The target is a DUF2584 family protein from Bacillota. Its binding site combines an exposed strand near the N-terminus, neighbouring loops rich in hydrophobic side chains, and one face of a helix near the C-terminus.

Target sequence: MGMIIEFNWFMVVANENKILEEQENLFYTIKSEKRIYPIGFQIPLIVKEQGCIGMIKVLKTVINEKETRIYFNKTESFDMKSAVATHYYERYLDFKKREKEINP

The starting design, an 86-residue minibinder: GFYNLRIWVDEEGIIKSVGPEAVKEALEGLQEIVNIVAALNTLEASDSNKKAEAEELISQIKRKAKELEDKYSKKGKLVIDLGDLN

Co-folded model of the target and the binder:
């Protein structure tokens, strides 16, 4: 039995309370299953059904059998209604839509 | 635009055929590929003509994906779908 690991260009959370602060400017979130994020690159932080709230930089991941803990800095903060936030949220929605068309 | 990458891994198959340490090595190889895809996406988002640099990154992704698949692929235990990169 295999599993699918998808490229994760976006950090997506159901709500902001899924983001915890371990110490000053060091945040983490936990995702089910093994996941691979680009390390050292800025990626958009997406809150599902709300918008893009900023950019993060993934510092480290800890991957085990059941979950992945992803440590990151918050590098930029956006007003969700700003042009830049809207751009990233639309890119996320387009990416998600194309993913469904490939694997319905 | 943004390139996606989809990876299928038969973790139990890798453990049985190669050993449990091979899963960590496979994940490390996948991490390298994901970082190069991220570099490509970052480059393509920049407002400059960097066609040669993009072509080199694409070549690296294809080469590394094939190498990793060949290492674990005797029974299709690791498959990397390059999507729009092909």
């Amino acid at each position: 039995m295999g599993m699918i690991i998808e490229f994760n260009w976006f950090m997506v959370v159901a709500n902001e309370n899924k983001i915890l602060e371990e110490q000053e400017n060091l945040f983490y979130t936990i995702k089910s299953e093994k996941r691979i994020y680009p390390i050292g690159f800025q990626i958009p932080l997406i809150v599902k059904e709300q918008g893009c709230i900023g950019m993060i930089k993934v510092l480290k991941t800890v991957i085990n059998e059941k979950e992945t803990r992803i440590y990151f800095n918050k590098t930029e903060s956006f007003d969700m209604k700003s042009a830049v936030a809207t751009h990233y949220y639309e890119r996320y929605l387009d990416f998600k839509k194309r993913e469904k068309e490939i694997n319905p | 635009g943004f390139y996606n990458l989809r990876i299928w891994v038969d973790e139990e198959g890798i453990i049985k055929s190669v050993g449990p340490e091979a899963v960590k090595e496979a994940l490390e190889g996948l991490q390298e590929i994901v970082n190069i895809v991220a570099a490509l996406n970052t480059l393509e988002a920049s407002d400059s003509n960097k066609k040669a640099e993009a072509e080199e990154l694409i070549s690296q992704i294809k080469r590394k994906a094939k190498e990793l698949e060949d290492k674990y692929s005797k029974k299709g235990k690791l498959v990397i779908d390059l999507g729009d990169l092909n």

The binder's first strand pairs with the target's strand, with backbone hydrogen bonds from Ile7 to target Ile5 and from Val9 to target Met3. Its second helix lies across target Phe7, Ile36, Pro38 and Phe41, while its N-terminal loop reaches target Trp9, Phe10, Arg91 and Phe95. Salt bridges join binder Glu11 to target Lys34 and binder Asp84 to target Arg98. All structures and binding outcomes here are computational predictions, and none has been measured.

Trial 1 applies G1D, F2M, R6L and W8L to the starting design and is predicted to destabilize the complex. Binder Asp1 gains a salt bridge with target Arg91, but Met2 loses the packing that Phe2 makes against target Trp9 and Phe10. On the binder strand, Leu6 meets target Ile102 and gives up a hydrogen bond to Asn103, while Leu8 rests on target Ile4. The losses may outweigh the new charge pair. The starting design remains the running best.

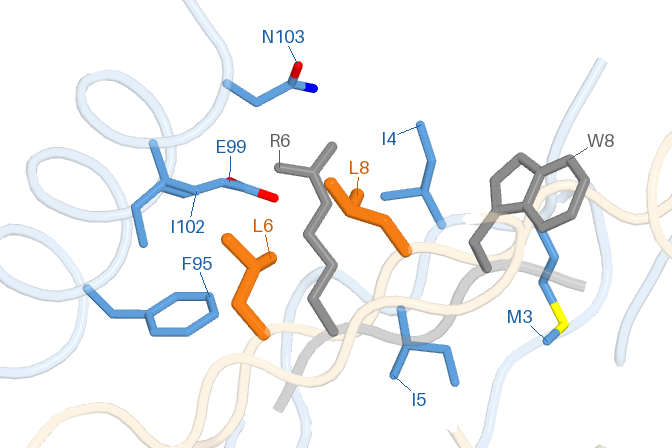
R6L and W8L near target Ile4, Ile102 and Asn103, with old side chains in gray, new ones in orange and target residues in blue. Dashes in these pictures mark polar contacts in a single prediction; the description keeps to bonds found in a majority of the models.

Trial 2, with A38M and D84E, is also predicted to destabilize the complex. In the binder's second helix, Met38 keeps alanine's contacts with target Pro38 and Phe41 and extends to Phe7 and Trp9. Binder Glu84 loses the salt bridge to target Arg98, although its charge is unchanged. Either that loss or crowding beneath the helix could be responsible.

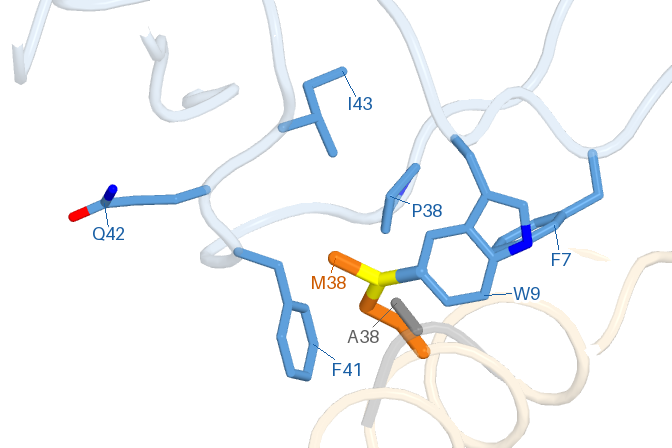
A38M among target Phe7, Trp9, Pro38 and Phe41.

In trial 3, L5P and V18Y are predicted to stabilize the complex, and both enter the running best. Binder Pro5 lies against target Phe7 as leucine did, and Tyr18, in the first helix, has no lasting contact with the target. Elsewhere, binder Asn4 gains a hydrogen bond to target Trp9, and binder Ile7 and Ile33 meet target Phe7, while binder Val37 and Asn41 lose packing. Proline restricts the backbone and may set the loop in a useful shape, though its effect cannot be separated from that of Tyr18.

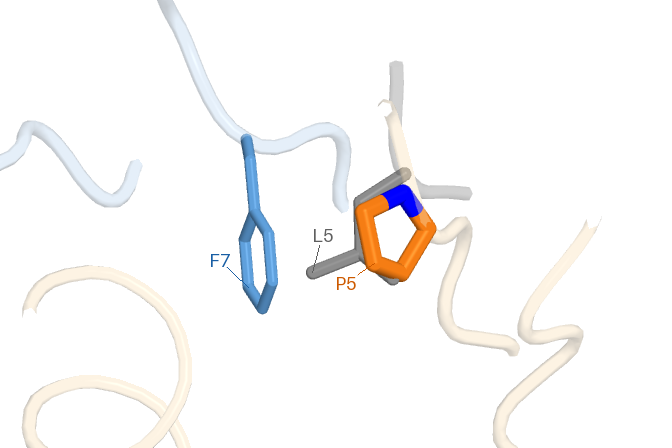
L5P beside target Phe7.

Trial 4 combines N4Q, E12F, V23L and L27F, and the prediction is a less stable complex. Binder Gln4 touches target Trp9 and Phe95 but lacks asparagine's hydrogen bonds to Trp9 and Glu99, perhaps because the longer side chain misplaces the amide. Binder Arg6 also loses its bond to target Asn103. Binder Phe27 spreads from target Lys34 onto Ile5 and Ile36 without rescuing the set, and the other two positions stay marginal.

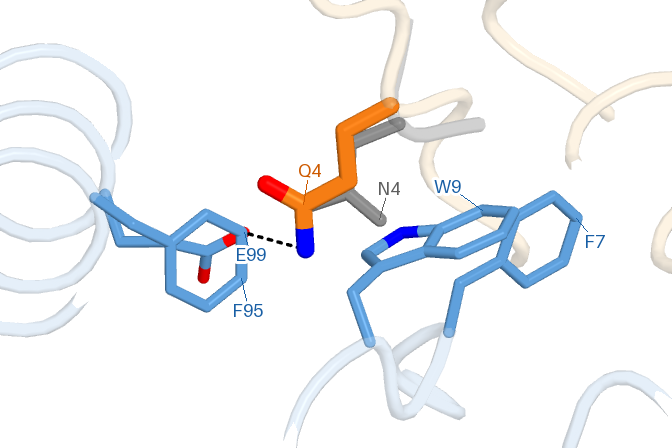
N4Q near target Trp9, Phe95 and Glu99.

Trial 5 introduces W8K and S48P, which are predicted to stabilize the complex and are carried forward. Binder Trp8 rests on target Gly2 and Met3, whereas Lys8 only grazes target Met3 and Ile4. Binder Pro48 sits in a loop off the interface. The contacts do not explain the gain, although lysine may suit an exposed strand position and proline may stiffen its loop.

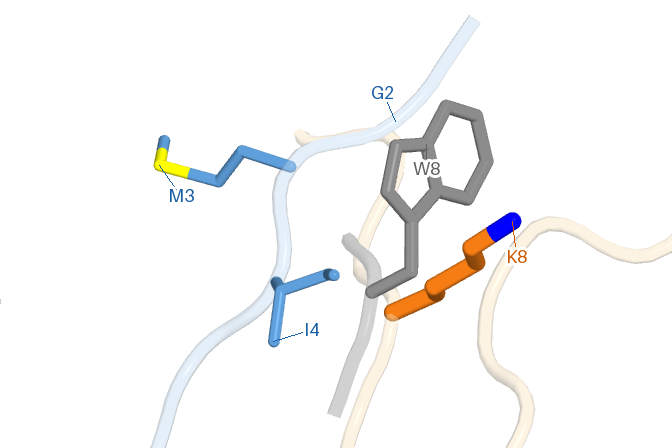
W8K alongside target Gly2, Met3 and Ile4.

The substitutions of trial 6, E11R and A39N, are predicted to destabilize the complex greatly. Binder Arg11 lies against target Met3, and the salt bridge to target Lys34 is gone. Binder Asn39 still touches target Phe41, but offers the ring a polar amide in place of a methyl group. A positive charge near the lysine and the cost of burying that amide are both plausible causes.

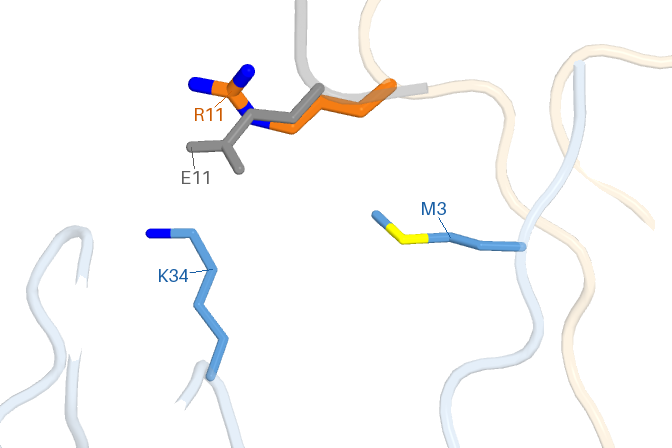
E11R near target Met3 and Lys34.

Trial 7 makes N4V, L30Y, N35M and N41Y, with a large predicted destabilization. The variant cannot be placed reliably on the target, so its contacts are unknown. In the running best, binder Asn4 hydrogen bonds to target Trp9 and binder Asn35 to the backbone of target Ile39, which valine and methionine side chains cannot do. Tyrosine might also be too bulky where binder Leu30 meets target Ile36.

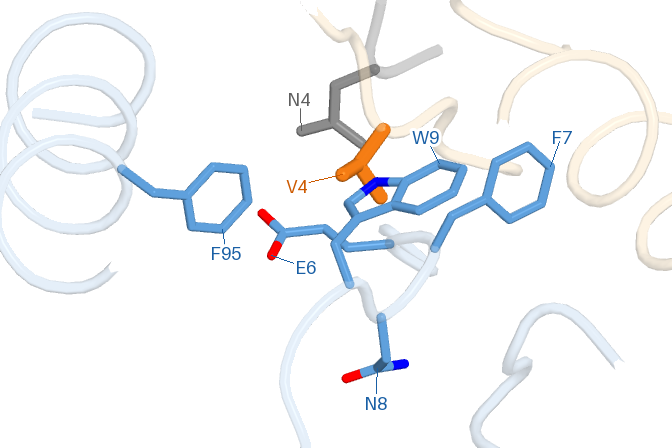
N4V, with the variant laid onto the earlier design's pose, near target Phe7, Trp9 and Phe95.

In trial 8, R6Y and I7Y on the binder strand are predicted to destabilize the complex. Binder Tyr6 reaches target Ile102, and Tyr7 touches target Ile5, Glu6 and Phe7. However, the backbone hydrogen bond from position 7 to target Ile5 disappears, as does the contact of binder Ile33 with target Phe7. The larger rings may gain surface at the expense of strand pairing.

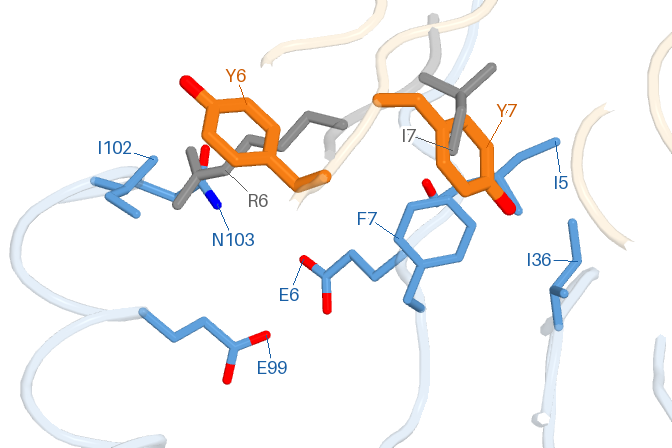
I7Y and R6Y near target Ile5, Glu6, Phe7 and Ile102.

Trial 9 brings together F2A, K8Y, N35E and E67K and is predicted to destabilize the complex severely. No dependable bound arrangement emerges, so any explanation rests on the old contacts. Alanine removes the binder ring that covers target Trp9 and Phe95. Glutamate at binder position 35 cannot donate a side-chain hydrogen bond to the backbone of target Ile39, and it would bring a charge close to target Phe41.

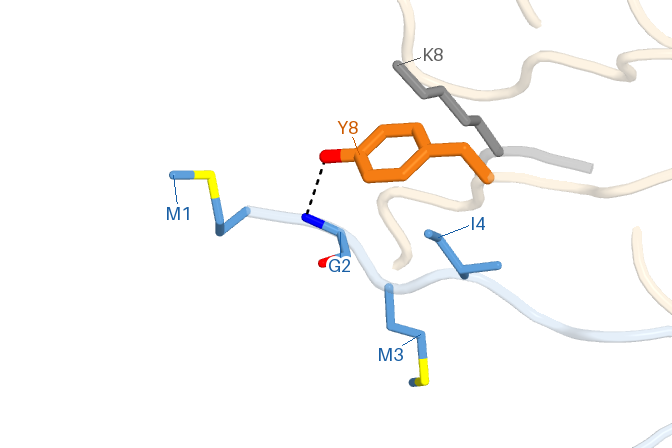
K8Y with target Met1, Gly2, Met3 and Ile4.

For trial 10, I7F and N41Y, the predicted effect is destabilizing. Binder Phe7 keeps the backbone bond to target Ile5 but loses isoleucine's contact with target Phe7. Binder Tyr41 gains packing with target Trp9 and a hydrogen bond to Arg91, and binder Tyr3 gains a backbone bond to the same tryptophan. Meanwhile, binder Asn4 and Val34 lose interactions with target Trp9, and binder Ile33 leaves target Phe7. The new contacts appear to displace a better arrangement.

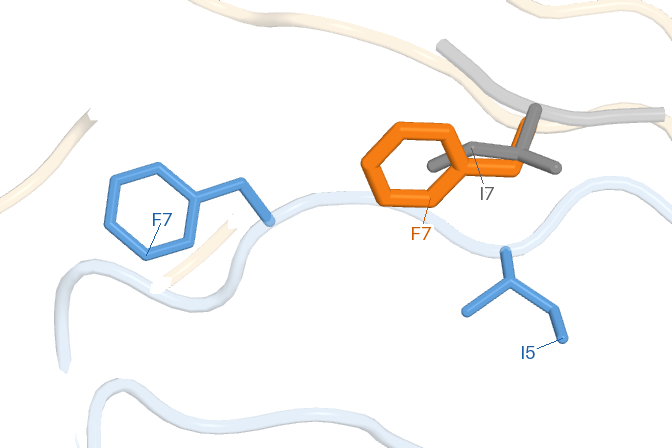
I7F beside target Ile5 and Phe7.

Trial 11 makes F2L, K24E, T42E and K77M, a set predicted to stabilize the complex, and all four join the running best. Binder Leu2 retains the contacts with target Trp9 and Phe95 and adds Phe10, suggesting that a branched aliphatic chain fits well among these rings. Binder Glu42 lies against target Phe41, which threonine only brushes, probably using its methylene groups. Binder Glu24 and Met77 stay off the interface, and no single substitution can be credited.

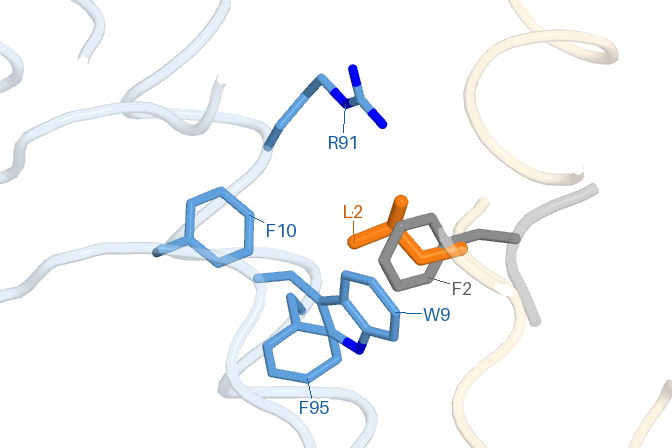
F2L among target Trp9, Phe10, Arg91 and Phe95.

Trial 12, with E11L and E56K, leaves predicted stability essentially unchanged, and neither is kept. Binder Leu11 trades the salt bridge for packing against target Met3 and Lys34, while Lys56 in the third helix makes no regular target contact. Hydrophobic contact may therefore compensate for the charge pair, which suggests that the large penalty in trial 6 involves more than a lost salt bridge.

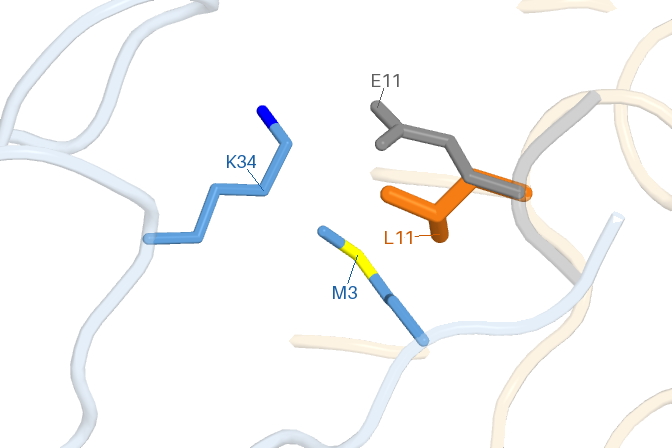
E11L near target Met3 and Lys34.

Trial 13 pairs L43V with E56K and is predicted to destabilize the complex. Neither binder position engages the target before or after, so the contacts offer no explanation. Valine is a poorer helix former than leucine and might weaken the binder's second helix, but it is not tested alone.

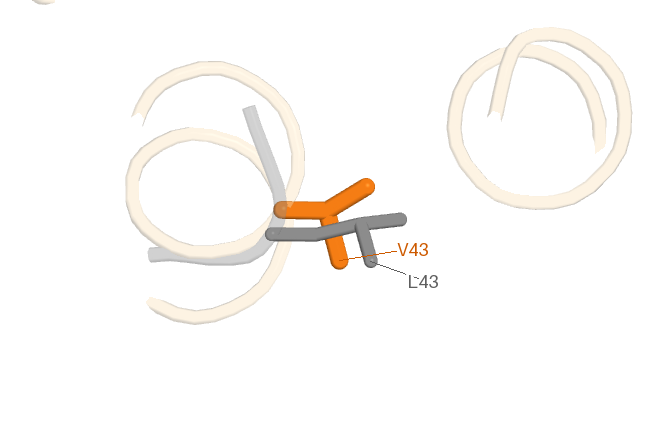
L43V in the binder, with no target residue close enough to be drawn.

In trial 14, L2F and K8W restore two starting residues and are predicted to destabilize the complex. Binder Phe2 keeps target Trp9 and Phe95 but loses Phe10, and binder Asn4 loses its hydrogen bond to target Glu99. Binder Trp8 returns to target Gly2 and Met3. The result supports Leu2 and Lys8 as a pair, without showing how much each contributes.

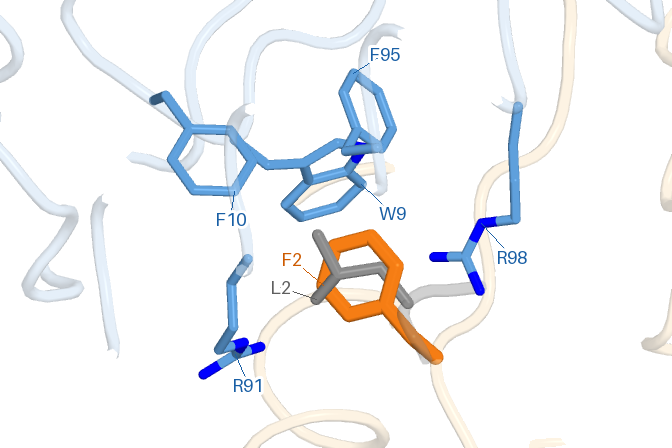
L2F near target Trp9, Phe10 and Phe95.

Trial 15 introduces P5F and V9T, and a less stable complex is predicted. Binder Thr9 keeps the backbone bond to target Met3 but loses valine's packing with target Ile5, consistent with a hydroxyl replacing a methyl at a hydrophobic spot. Binder Phe5 reaches target Trp9 as well as Phe7, and its loop makes other new contacts, but binder Asn4 loses its hydrogen bonds to target Trp9 and Glu99. Either disturbance could account for the outcome.

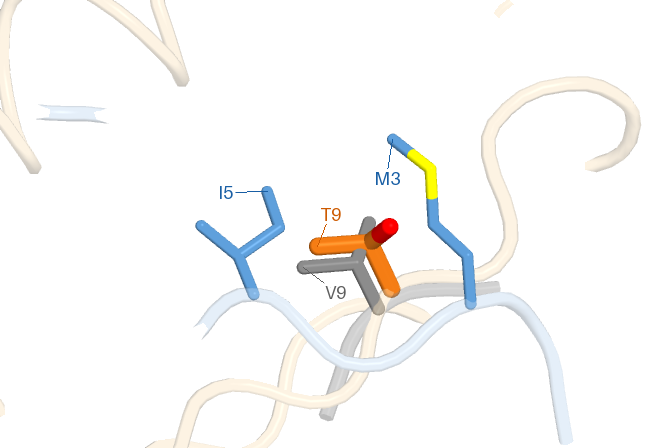
V9T beside target Met3 and Ile5.

Together, L2W, P5F, I7E and E42F in trial 16 are predicted to destabilize the complex strongly. Binder Trp2 adds target Arg91 to its contacts and Phe5 again reaches target Trp9, but binder Phe42 leaves target Phe41. Binder Glu7 places a charged side chain against target Ile5 and Phe7 and loses its backbone hydrogen bond. Also lost are the packing of binder Val9 with target Ile5 and the salt bridge to target Lys34. Disruption along the paired strands is a likely contributor.

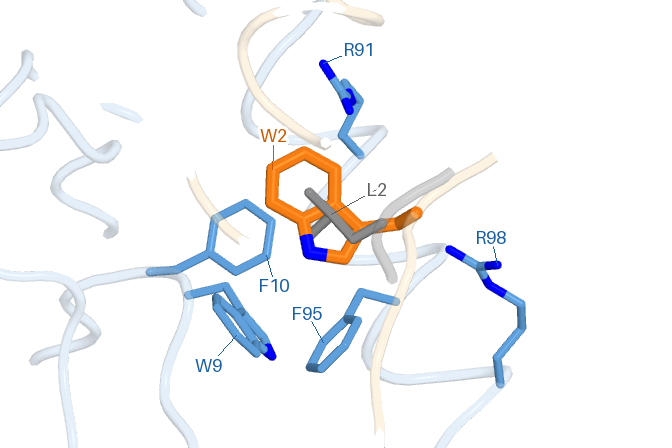
L2W among target Trp9, Phe10, Arg91 and Phe95.

Trial 17 makes R6Q and K8E, which are predicted to destabilize the complex. In the running best, binder Arg6 forms a salt bridge with target Glu99, whereas Gln6 hydrogen bonds to target Asn103. Binder Glu8 remains as peripheral as lysine. Binder Asn4 also loses its bond to target Glu99, and binder Ile33 its contact with target Phe7. A more negative strand may be a poor match for this acidic part of the target.

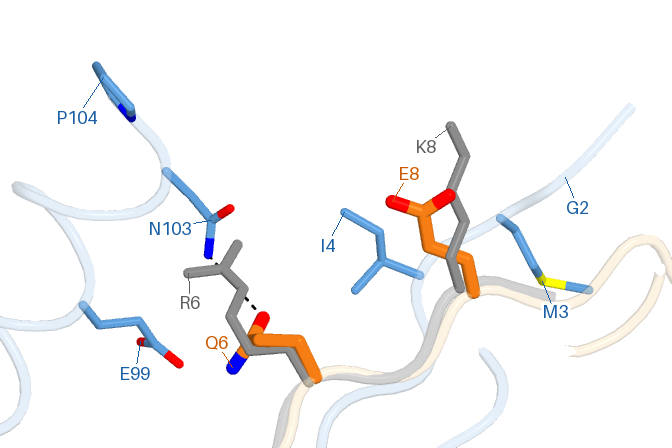
R6Q and K8E near target Met3, Ile4, Glu99 and Asn103.

With G1Y and Q31Y, trial 18 is predicted to destabilize the complex by a wide margin. Binder Tyr1 only skims target Arg91 and Arg98. Binder Tyr31 touches target Ile36, Ile39, Thr61 and Ile63 and hydrogen bonds to Thr61, but gives up glutamine's bond to the backbone of target Tyr37. Binder Leu30 also separates from target Phe7. The glutamine may help seat the helix in a way that broader packing cannot replace.

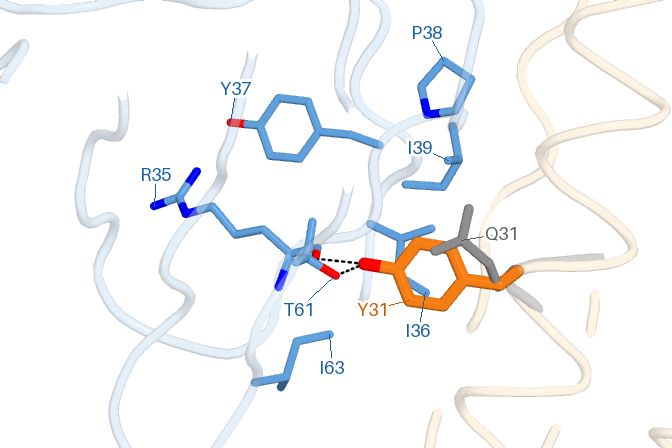
Q31Y near target Ile36, Tyr37, Ile39, Thr61 and Ile63.

The best design overall comes from trial 11 and carries F2L, L5P, W8K, V18Y, K24E, T42E, S48P and K77M. It is predicted to form a much more stable complex than the starting design, and its interface is modelled with confidence.

Final sequence: GLYNPRIKVDEEGIIKSYGPEAVEEALEGLQEIVNIVAALNELEASDPNKKAEAEELISQIKRKAKELEDKYSKKGMLVIDLGDLN

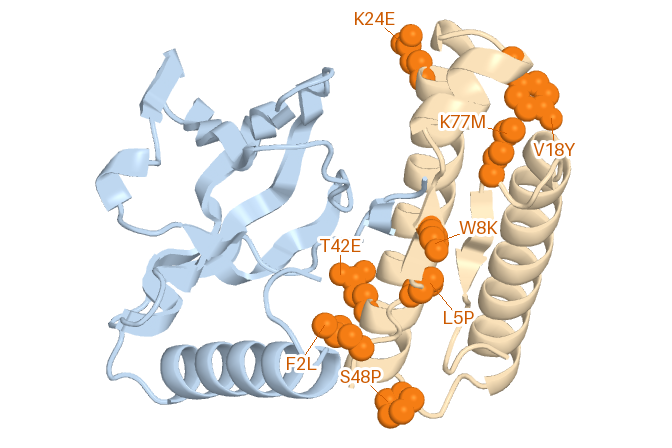
The whole final complex, with the target in pale blue, the binder in pale orange and side chains that differ from the start as orange spheres.

The predictions favor a binder that engages this target through a loop, a strand and a helix, although the evidence for each position comes from combined substitutions. In the loop, they favor leucine at position 2 among target Trp9, Phe10 and Phe95, asparagine at 4 bonding to target Trp9 and Glu99, and proline at 5 against target Phe7. On the strand, branched hydrophobic Ile7 and Val9 preserve backbone pairing with target Ile5 and Met3, Arg6 complements target Glu99, and lysine suits the peripheral position 8. Just beyond it, position 11 appears to accept glutamate or leucine beside target Lys34.

Along the second helix, the favored surface is aliphatic, with binder Leu30, Ile33, Val34, Val37, Ala38 and Ala39 covering target Phe7, Trp9, Ile36, Pro38 and Phe41. The amides of binder Gln31 and Asn35 bond to the target backbone at Tyr37 and Ile39, and binder Glu42 extends the contact with target Phe41. The predictions argue against replacing the hydrogen-bonding amides, putting a ring or a negative charge at binder position 7, making position 9 or 39 polar, or placing a positive charge at 11. Above all, they disfavor bulky side chains that add contact while displacing existing hydrogen bonds.